# Nanobody designs against an MT0933-like antitoxin

The target was an MT0933-like antitoxin protein from Actinopolymorpha, or possibly one domain of it. Its binding site combined helices, loops and a short strand, with hydrophobic residues among polar and charged ones.

Target sequence: MQIQKQQVVDFLNQHGQSDKAQAVSQHLPDTIDTDKHADQLKQHGVDPSQLTQGGLGDAAKDVGGKLGL

Starting nanobody (VHH): QVQLQESGGGLVQAGGSLRLSCAASGRNSISLSAGWFRKAPGKEREFVAAIDWNDGEIYYADSVKGRFAFSRDNAKNTVYLQMNSLKPEDTAVYYCVANRLVLDDSGQLAFRKYWGQGTQVTVSS

All structures and binding effects here were predicted, and none was measured. Residues are numbered sequentially along each chain, not by an antibody scheme. Each design was made from and compared with the current lead, initially the starting nanobody.

## N99D + F111Y

In the binder's CDR3 loop, Asn99 touched target Met1, and Phe111 touched target Met1, Ile3, Thr34, Val46 and Pro48. The design came out far behind in the prediction. No reliable pose emerged; adding a charge and a hydroxyl in largely nonpolar surroundings may have been costly.

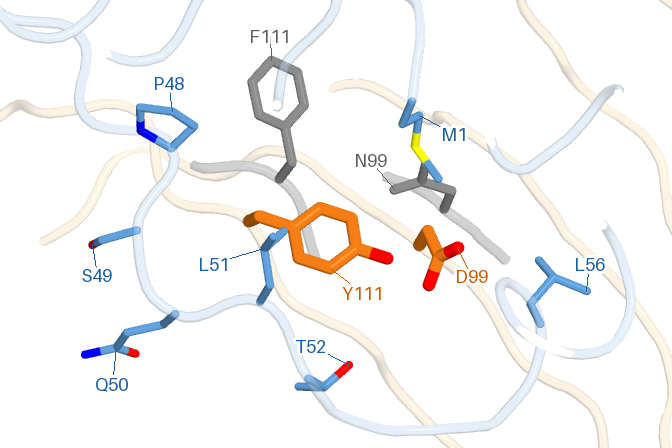
N99D + F111Y near target Met1, Pro48 and Leu51, with old side chains gray, new ones orange and target residues blue. These views use one predicted model apiece and draw its polar contacts as dashes; the text goes by what most predictions agree on, which may be fewer bonds.

## N99W + R112W

Tryptophans replaced Asn99, beside target Met1, and CDR3 Arg112, which formed a salt bridge with target Asp47 and touched Leu51. This pair was expected to hurt greatly. The binder could not be placed confidently, perhaps because the bulky rings crowded the interface.

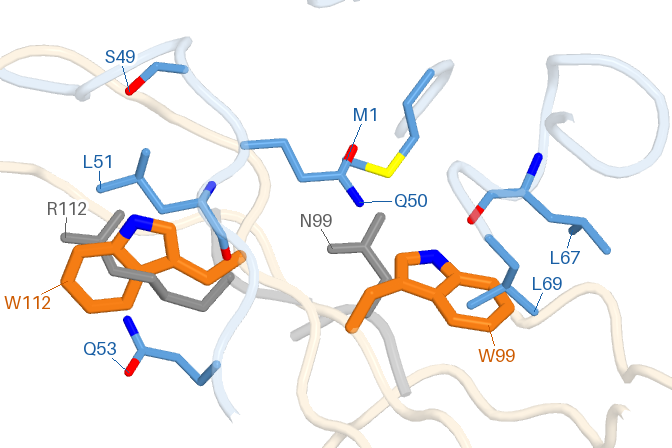
N99W + R112W laid onto the earlier pose, near target Met1, Gln50 and Leu51.

## I30Y + F111I

CDR1 Ile30 lay against target Gln7 and Phe11, while binder Phe111 covered the patch around target Val46. The design came out ahead in the prediction and became the current lead. Tyr30 kept the same partners; Ile111 touched target Val46 and Leu51 and made a backbone hydrogen bond with Asp47. The smaller side chain may have let the backbones approach, although neither change was tested alone.

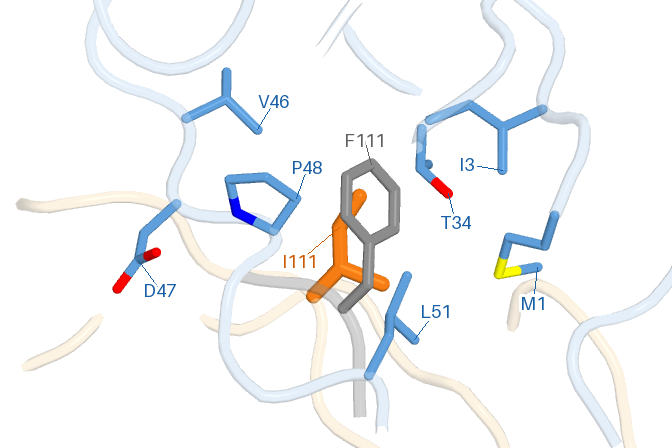
F111I among target Ile3, Val46, Asp47 and Leu51.

## I51F + L109Y

CDR2 Ile51 grazed target Leu67; CDR3 Leu109 sat against target Phe11, Leu12 and Val46 and bonded to the Asp47 backbone. The result was expected to be a much weaker binder. Its pose was uncertain, but tyrosine may have been too large or polar for position 109.

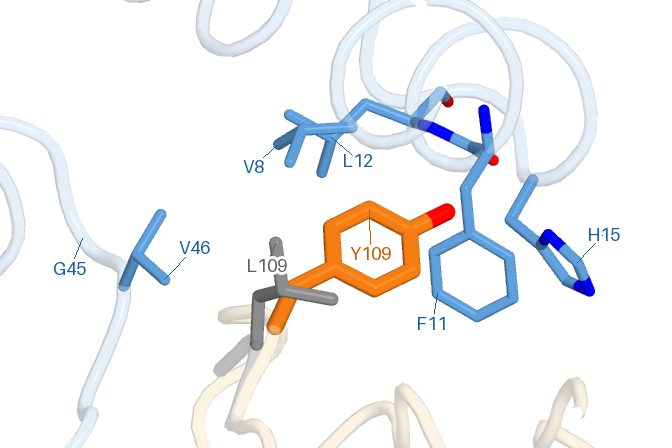
L109Y laid onto the earlier pose, near target Phe11, Leu12 and Val46.

## S29W + I51Y

CDR1 Ser29 and CDR2 Ile51 only brushed target Phe11 and Leu67, respectively. The design was inferior by the score. Neither ring found a steady partner, and binder Asn28 lost its hold on target His15, suggesting that the added bulk disturbed CDR1.

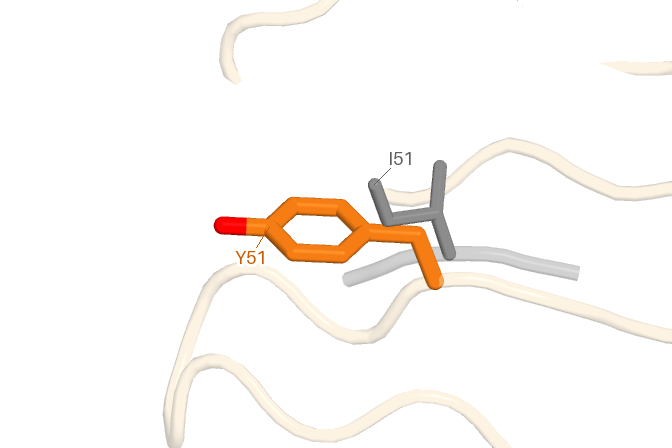
I51Y, with no target residue close enough to draw.

## L32F + L101I

CDR1 Leu32 contacted target Met1, Ile3 and Gln7, and CDR3 Leu101 contacted target Val8 and Phe11. The prediction put this design far behind. It gave no dependable pose; since both side chains stayed hydrophobic, shape was the likelier problem.

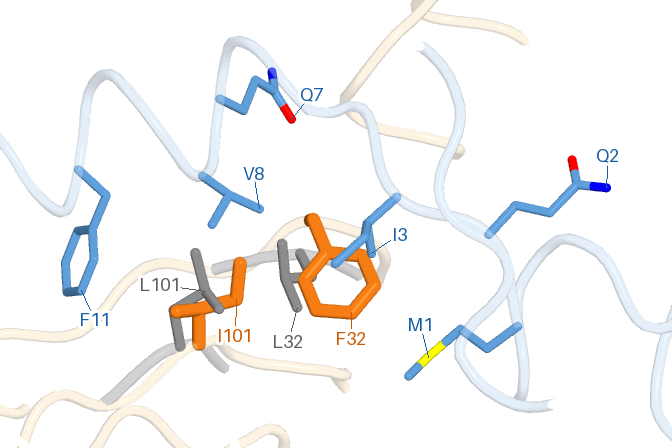
L32F + L101I near target Ile3, Gln7, Val8 and Phe11.

## S33A

CDR1 Ser33 touched target Leu67 and Leu69 and hydrogen-bonded to the Leu67 backbone. The change was expected to hurt. Alanine still touched both leucines but lacked the hydroxyl, so the lost bond probably explained the cost.

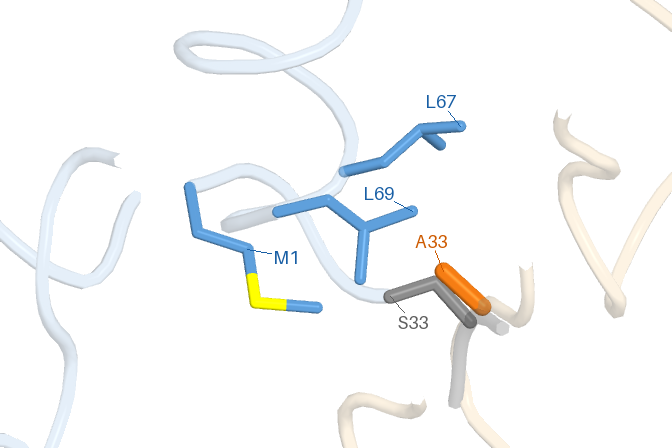
S33A beside target Met1, Leu67 and Leu69.

## S33A + A110L

The same change beside target Leu67 was paired with leucine at CDR3 Ala110, which had scarcely reached target Asp47. This design was superior by the score, and both changes were carried forward. Ala33 kept its leucine contacts, Leu110 rested against target Asp47, and binder Ile111 gained target Pro48. Because S33A alone had hurt, the gain pointed to Leu110, which may have seated CDR3 more snugly.

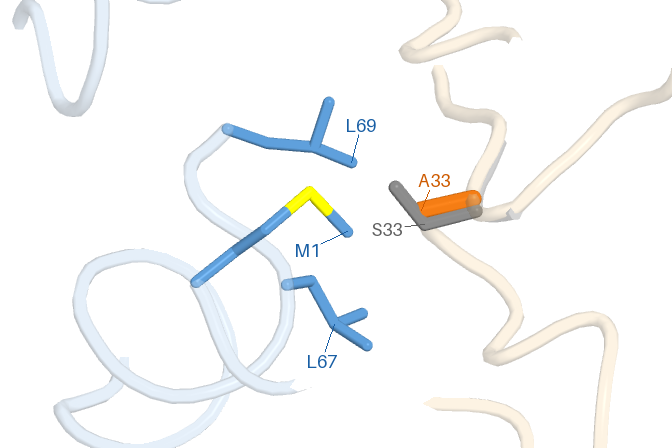
S33A with target Met1, Leu67 and Leu69.

## L32V + G107P

Binder Leu32 touched target Met1, Ile3 and Gln7, and the backbone of CDR3 Gly107 hydrogen-bonded to target Lys20. A much weaker binder was expected. Val32 no longer reached target Gln7, Pro107 traded the bond for contact with target Gln17, and binder Ile111 left target Val46 and Leu51. Proline's rigidity may have distorted the loop.

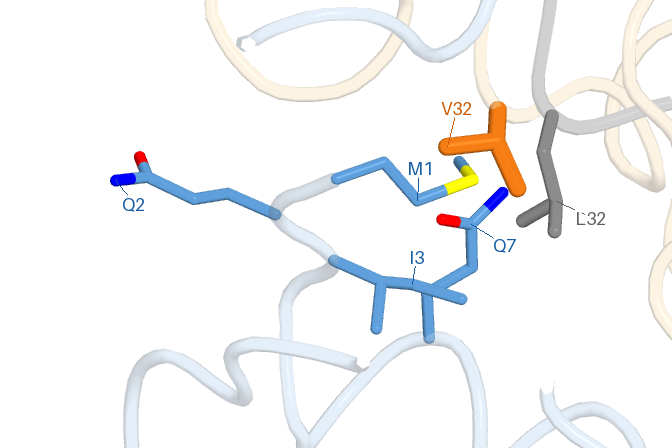
L32V near target Met1, Ile3 and Gln7.

## L109V

Binder Leu109 met target Phe11, Leu12 and Val46, with backbone bonds to Gly45 and Asp47. Valine was expected to help, and this design became the current lead. It retained the hydrophobic partners and the bond to target Asp47, while binder Tyr59 regained a hydrogen bond to target Lys66. A compact, beta-branched residue may have suited the extended backbone pairing here.

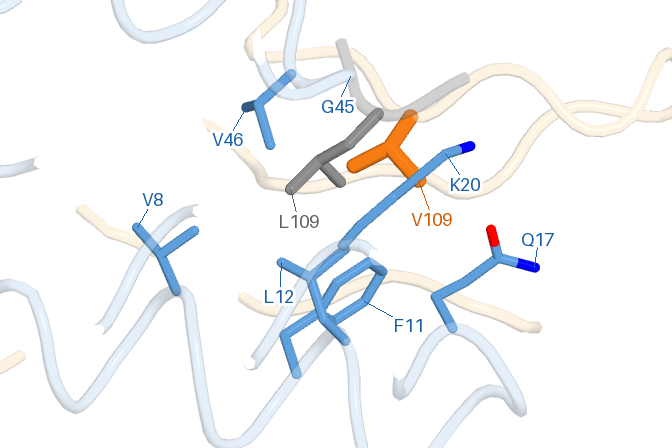
L109V among target Phe11, Leu12 and Val46.

## I111L

Binder Ile111 touched target Val46, Pro48 and Leu51 and bonded to the Asp47 backbone. The prediction was essentially unchanged, so isoleucine stayed. Leucine added contact with target Ile3 and a backbone bond with Leu51, yet either isomer apparently filled the space adequately.

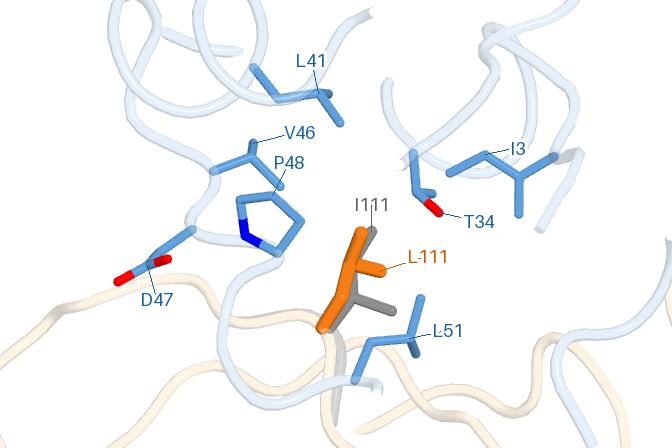
I111L among target Ile3, Val46, Pro48 and Leu51.

## L110F

Binder Leu110 rested against target Asp47. Phenylalanine was about level by the score and was not retained. It met the same residue, suggesting that a ring offered little beyond leucine's coverage.

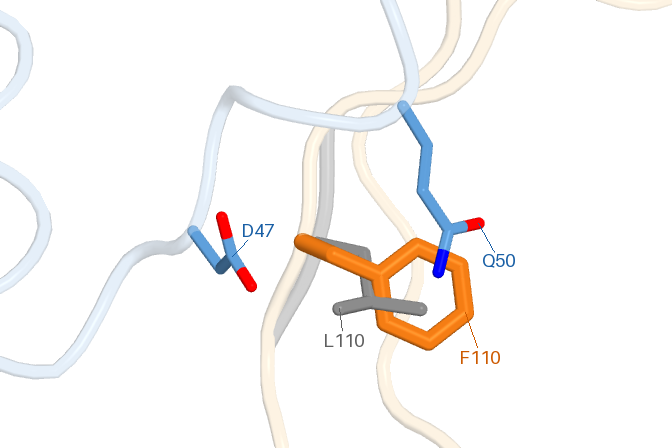
L110F beside target Asp47 and Gln50.

## N54H

CDR2 Asn54 lay against target Gln4 and Gln7. The change was expected neither to help nor to hurt, and the current lead stood. Histidine kept both contacts, consistent with a tolerant polar site.

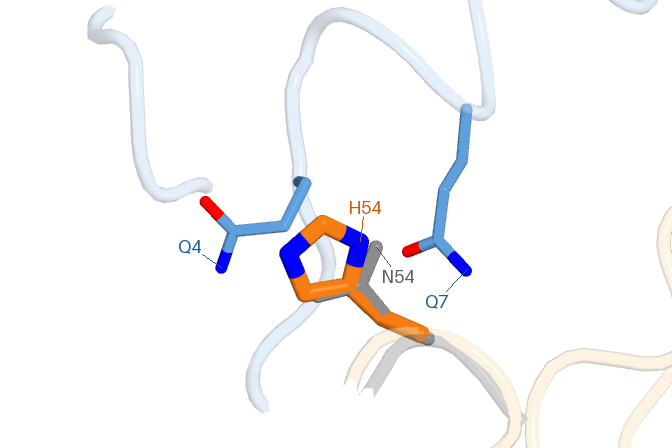
N54H beside target Gln4 and Gln7.

## D52G + I111P

CDR2 Asp52 formed a salt bridge with target Lys66 and touched Leu67; binder Ile111 paired with the target backbone at Asp47. The design was far inferior by the score. No trustworthy pose was found. Proline lacks a backbone NH and may have broken that pairing, while glycine removed a charge and could have loosened CDR2.

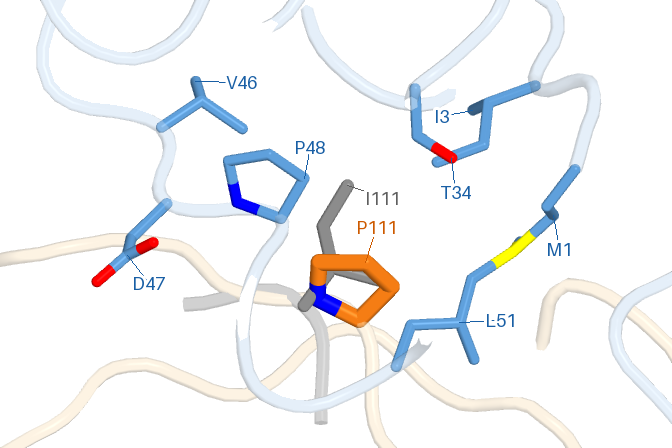
I111P near target Val46, Asp47, Pro48 and Leu51.

## A33F + N54R

Binder Ala33 touched target Leu67 and Leu69, and Asn54 touched target Gln4 and Gln7. The pair came out behind in the prediction. Arg54 kept its partners, but Phe33 exchanged target Leu69 for Met1, and binder Asp52 and Asp55 lost their salt bridges to target Lys66. The ring's bulk or the new positive charge may have displaced that target segment.

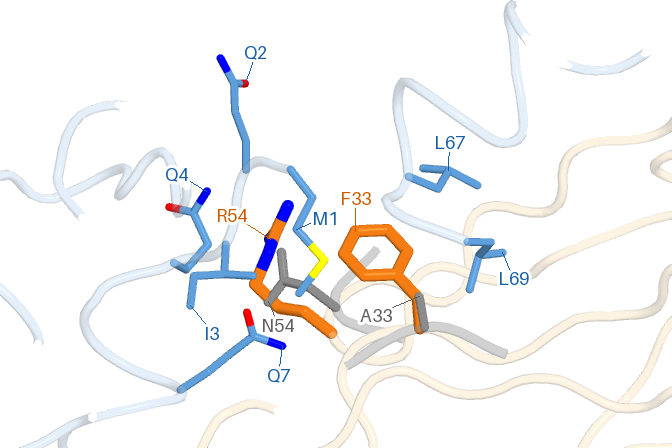
A33F + N54R near target Met1, Gln4, Gln7 and Leu67.

## A50V + L101M

CDR2 Ala50 skimmed target Val63, Leu67 and Leu69, while binder Leu101 met target Val8 and Phe11. The design was expected to be a weaker binder. Val50 engaged its neighbors more fully and Met101 added target Gln7, but framework Phe47 lost target Val63 and binder Lys113 lost its backbone bond to target Gln50. Those losses may have outweighed the added packing.

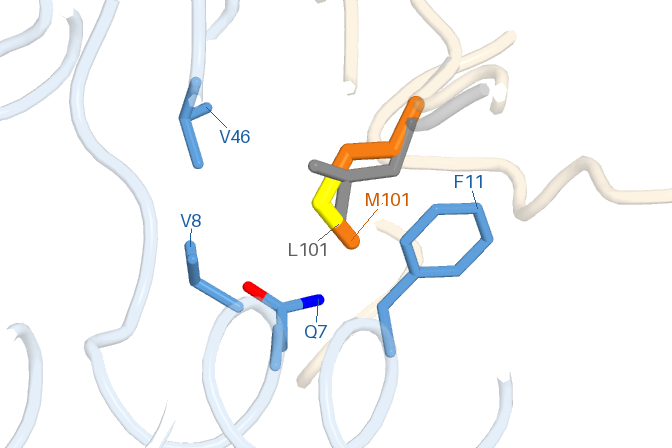
L101M near target Gln7, Val8 and Phe11.

## D52N + K113R

Binder Asp52 paired with target Lys66; CDR3 Lys113 touched target Leu51 and bonded to the backbones of Gln50 and Gly68. The design roughly tied in the prediction and was not adopted. Asn52 still touched target Leu67, and Arg113 bonded to target Gln53 and Gly68. Binder positions 52 and 55 lost their salt bridges, so these were either dispensable or offset by the arginine.

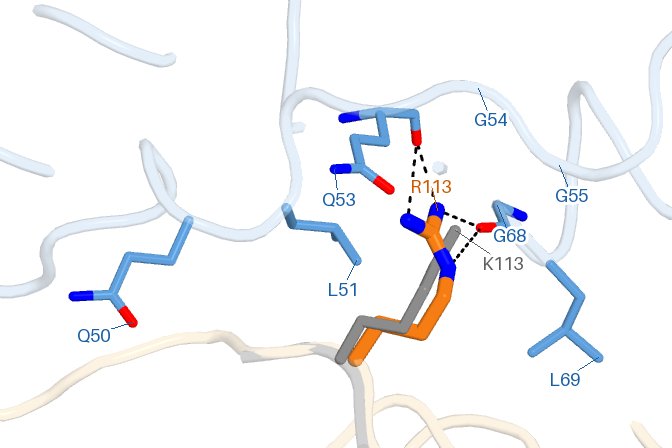
K113R near target Gln50, Leu51, Gln53 and Gly68.

## N99D + K113Y

Binder Asn99 touched target Met1 and Leu51 and bonded to the backbones of Leu67 and Gly68; binder Lys113 bonded to target Gln50 and Gly68. The changes were expected to hurt severely. Asp99 kept only target Met1, and Tyr113 shifted to target Gly55 and Leu56. The lost hydrogen bonds probably mattered, as a charged aspartate side chain cannot donate to backbone carbonyls.

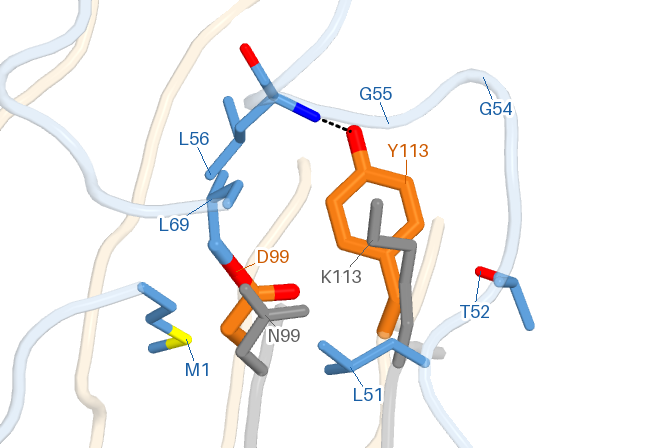
N99D + K113Y near target Met1, Leu51, Gly55 and Leu56.

## G35N + Y59H

CDR1 Gly35 grazed target Leu69, while CDR2 Tyr59 covered target Val63 and Leu67 and hydrogen-bonded to Lys66. This design fell far behind in the prediction. His59 hardly reached target Leu67, and Asn35 touched target Leu69 as binder Ala33 and Phe37 lost it. Crowding at 35, reduced coverage at 59, or both may have been responsible.

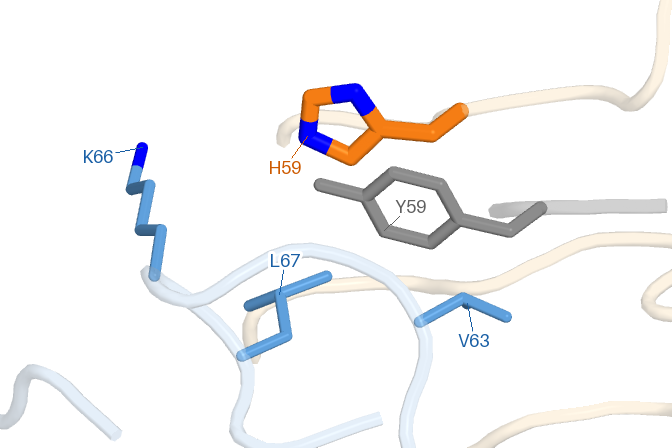
Y59H near target Val63, Lys66 and Leu67.

## I30Y + S33A + L109V + A110L + F111I

The best design overall carried these changes and was expected to be a much stronger binder than the starting nanobody.

Final sequence: QVQLQESGGGLVQAGGSLRLSCAASGRNSYSLAAGWFRKAPGKEREFVAAIDWNDGEIYYADSVKGRFAFSRDNAKNTVYLQMNSLKPEDTAVYYCVANRLVLDDSGQVLIRKYWGQGTQVTVSS

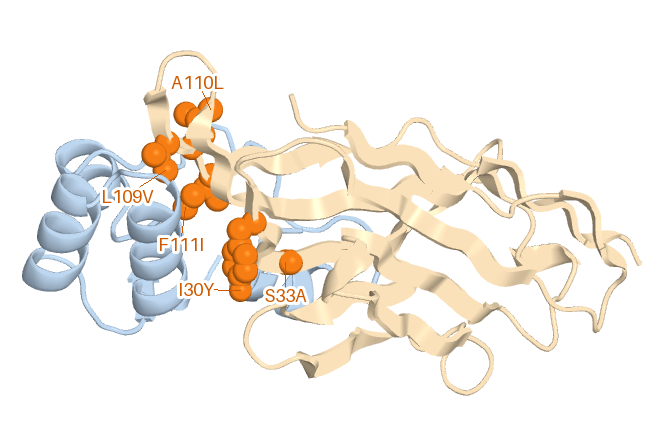
The final complex, with the target pale blue, the binder pale orange and side chains that differ from the start as orange spheres.

## What the target wants from a binder

The predictions favored a CDR3 that paired with the target backbone at Asp47 and presented moderately sized hydrophobic side chains. Valine suited binder position 109, against target Phe11, Leu12 and Val46. Leucine or phenylalanine suited 110, and isoleucine or leucine suited 111, against target Val46, Pro48 and Leu51.

Around this core, the favored designs kept binder Leu32 and Leu101 on the target's N-terminal region, and Asn99, Tyr59 and a small residue at 33 against its C-terminal end. Histidine was tolerated at binder position 54, as was the pair D52N + K113R.

The predictions disfavored designs with proline at binder position 107 or 111, aspartate or tryptophan at 99, or aromatic rings at 32, 33, 51 or 109. These cautions all came from paired changes, so individual blame remained uncertain. Extra contacts alone did not reliably improve predicted binding.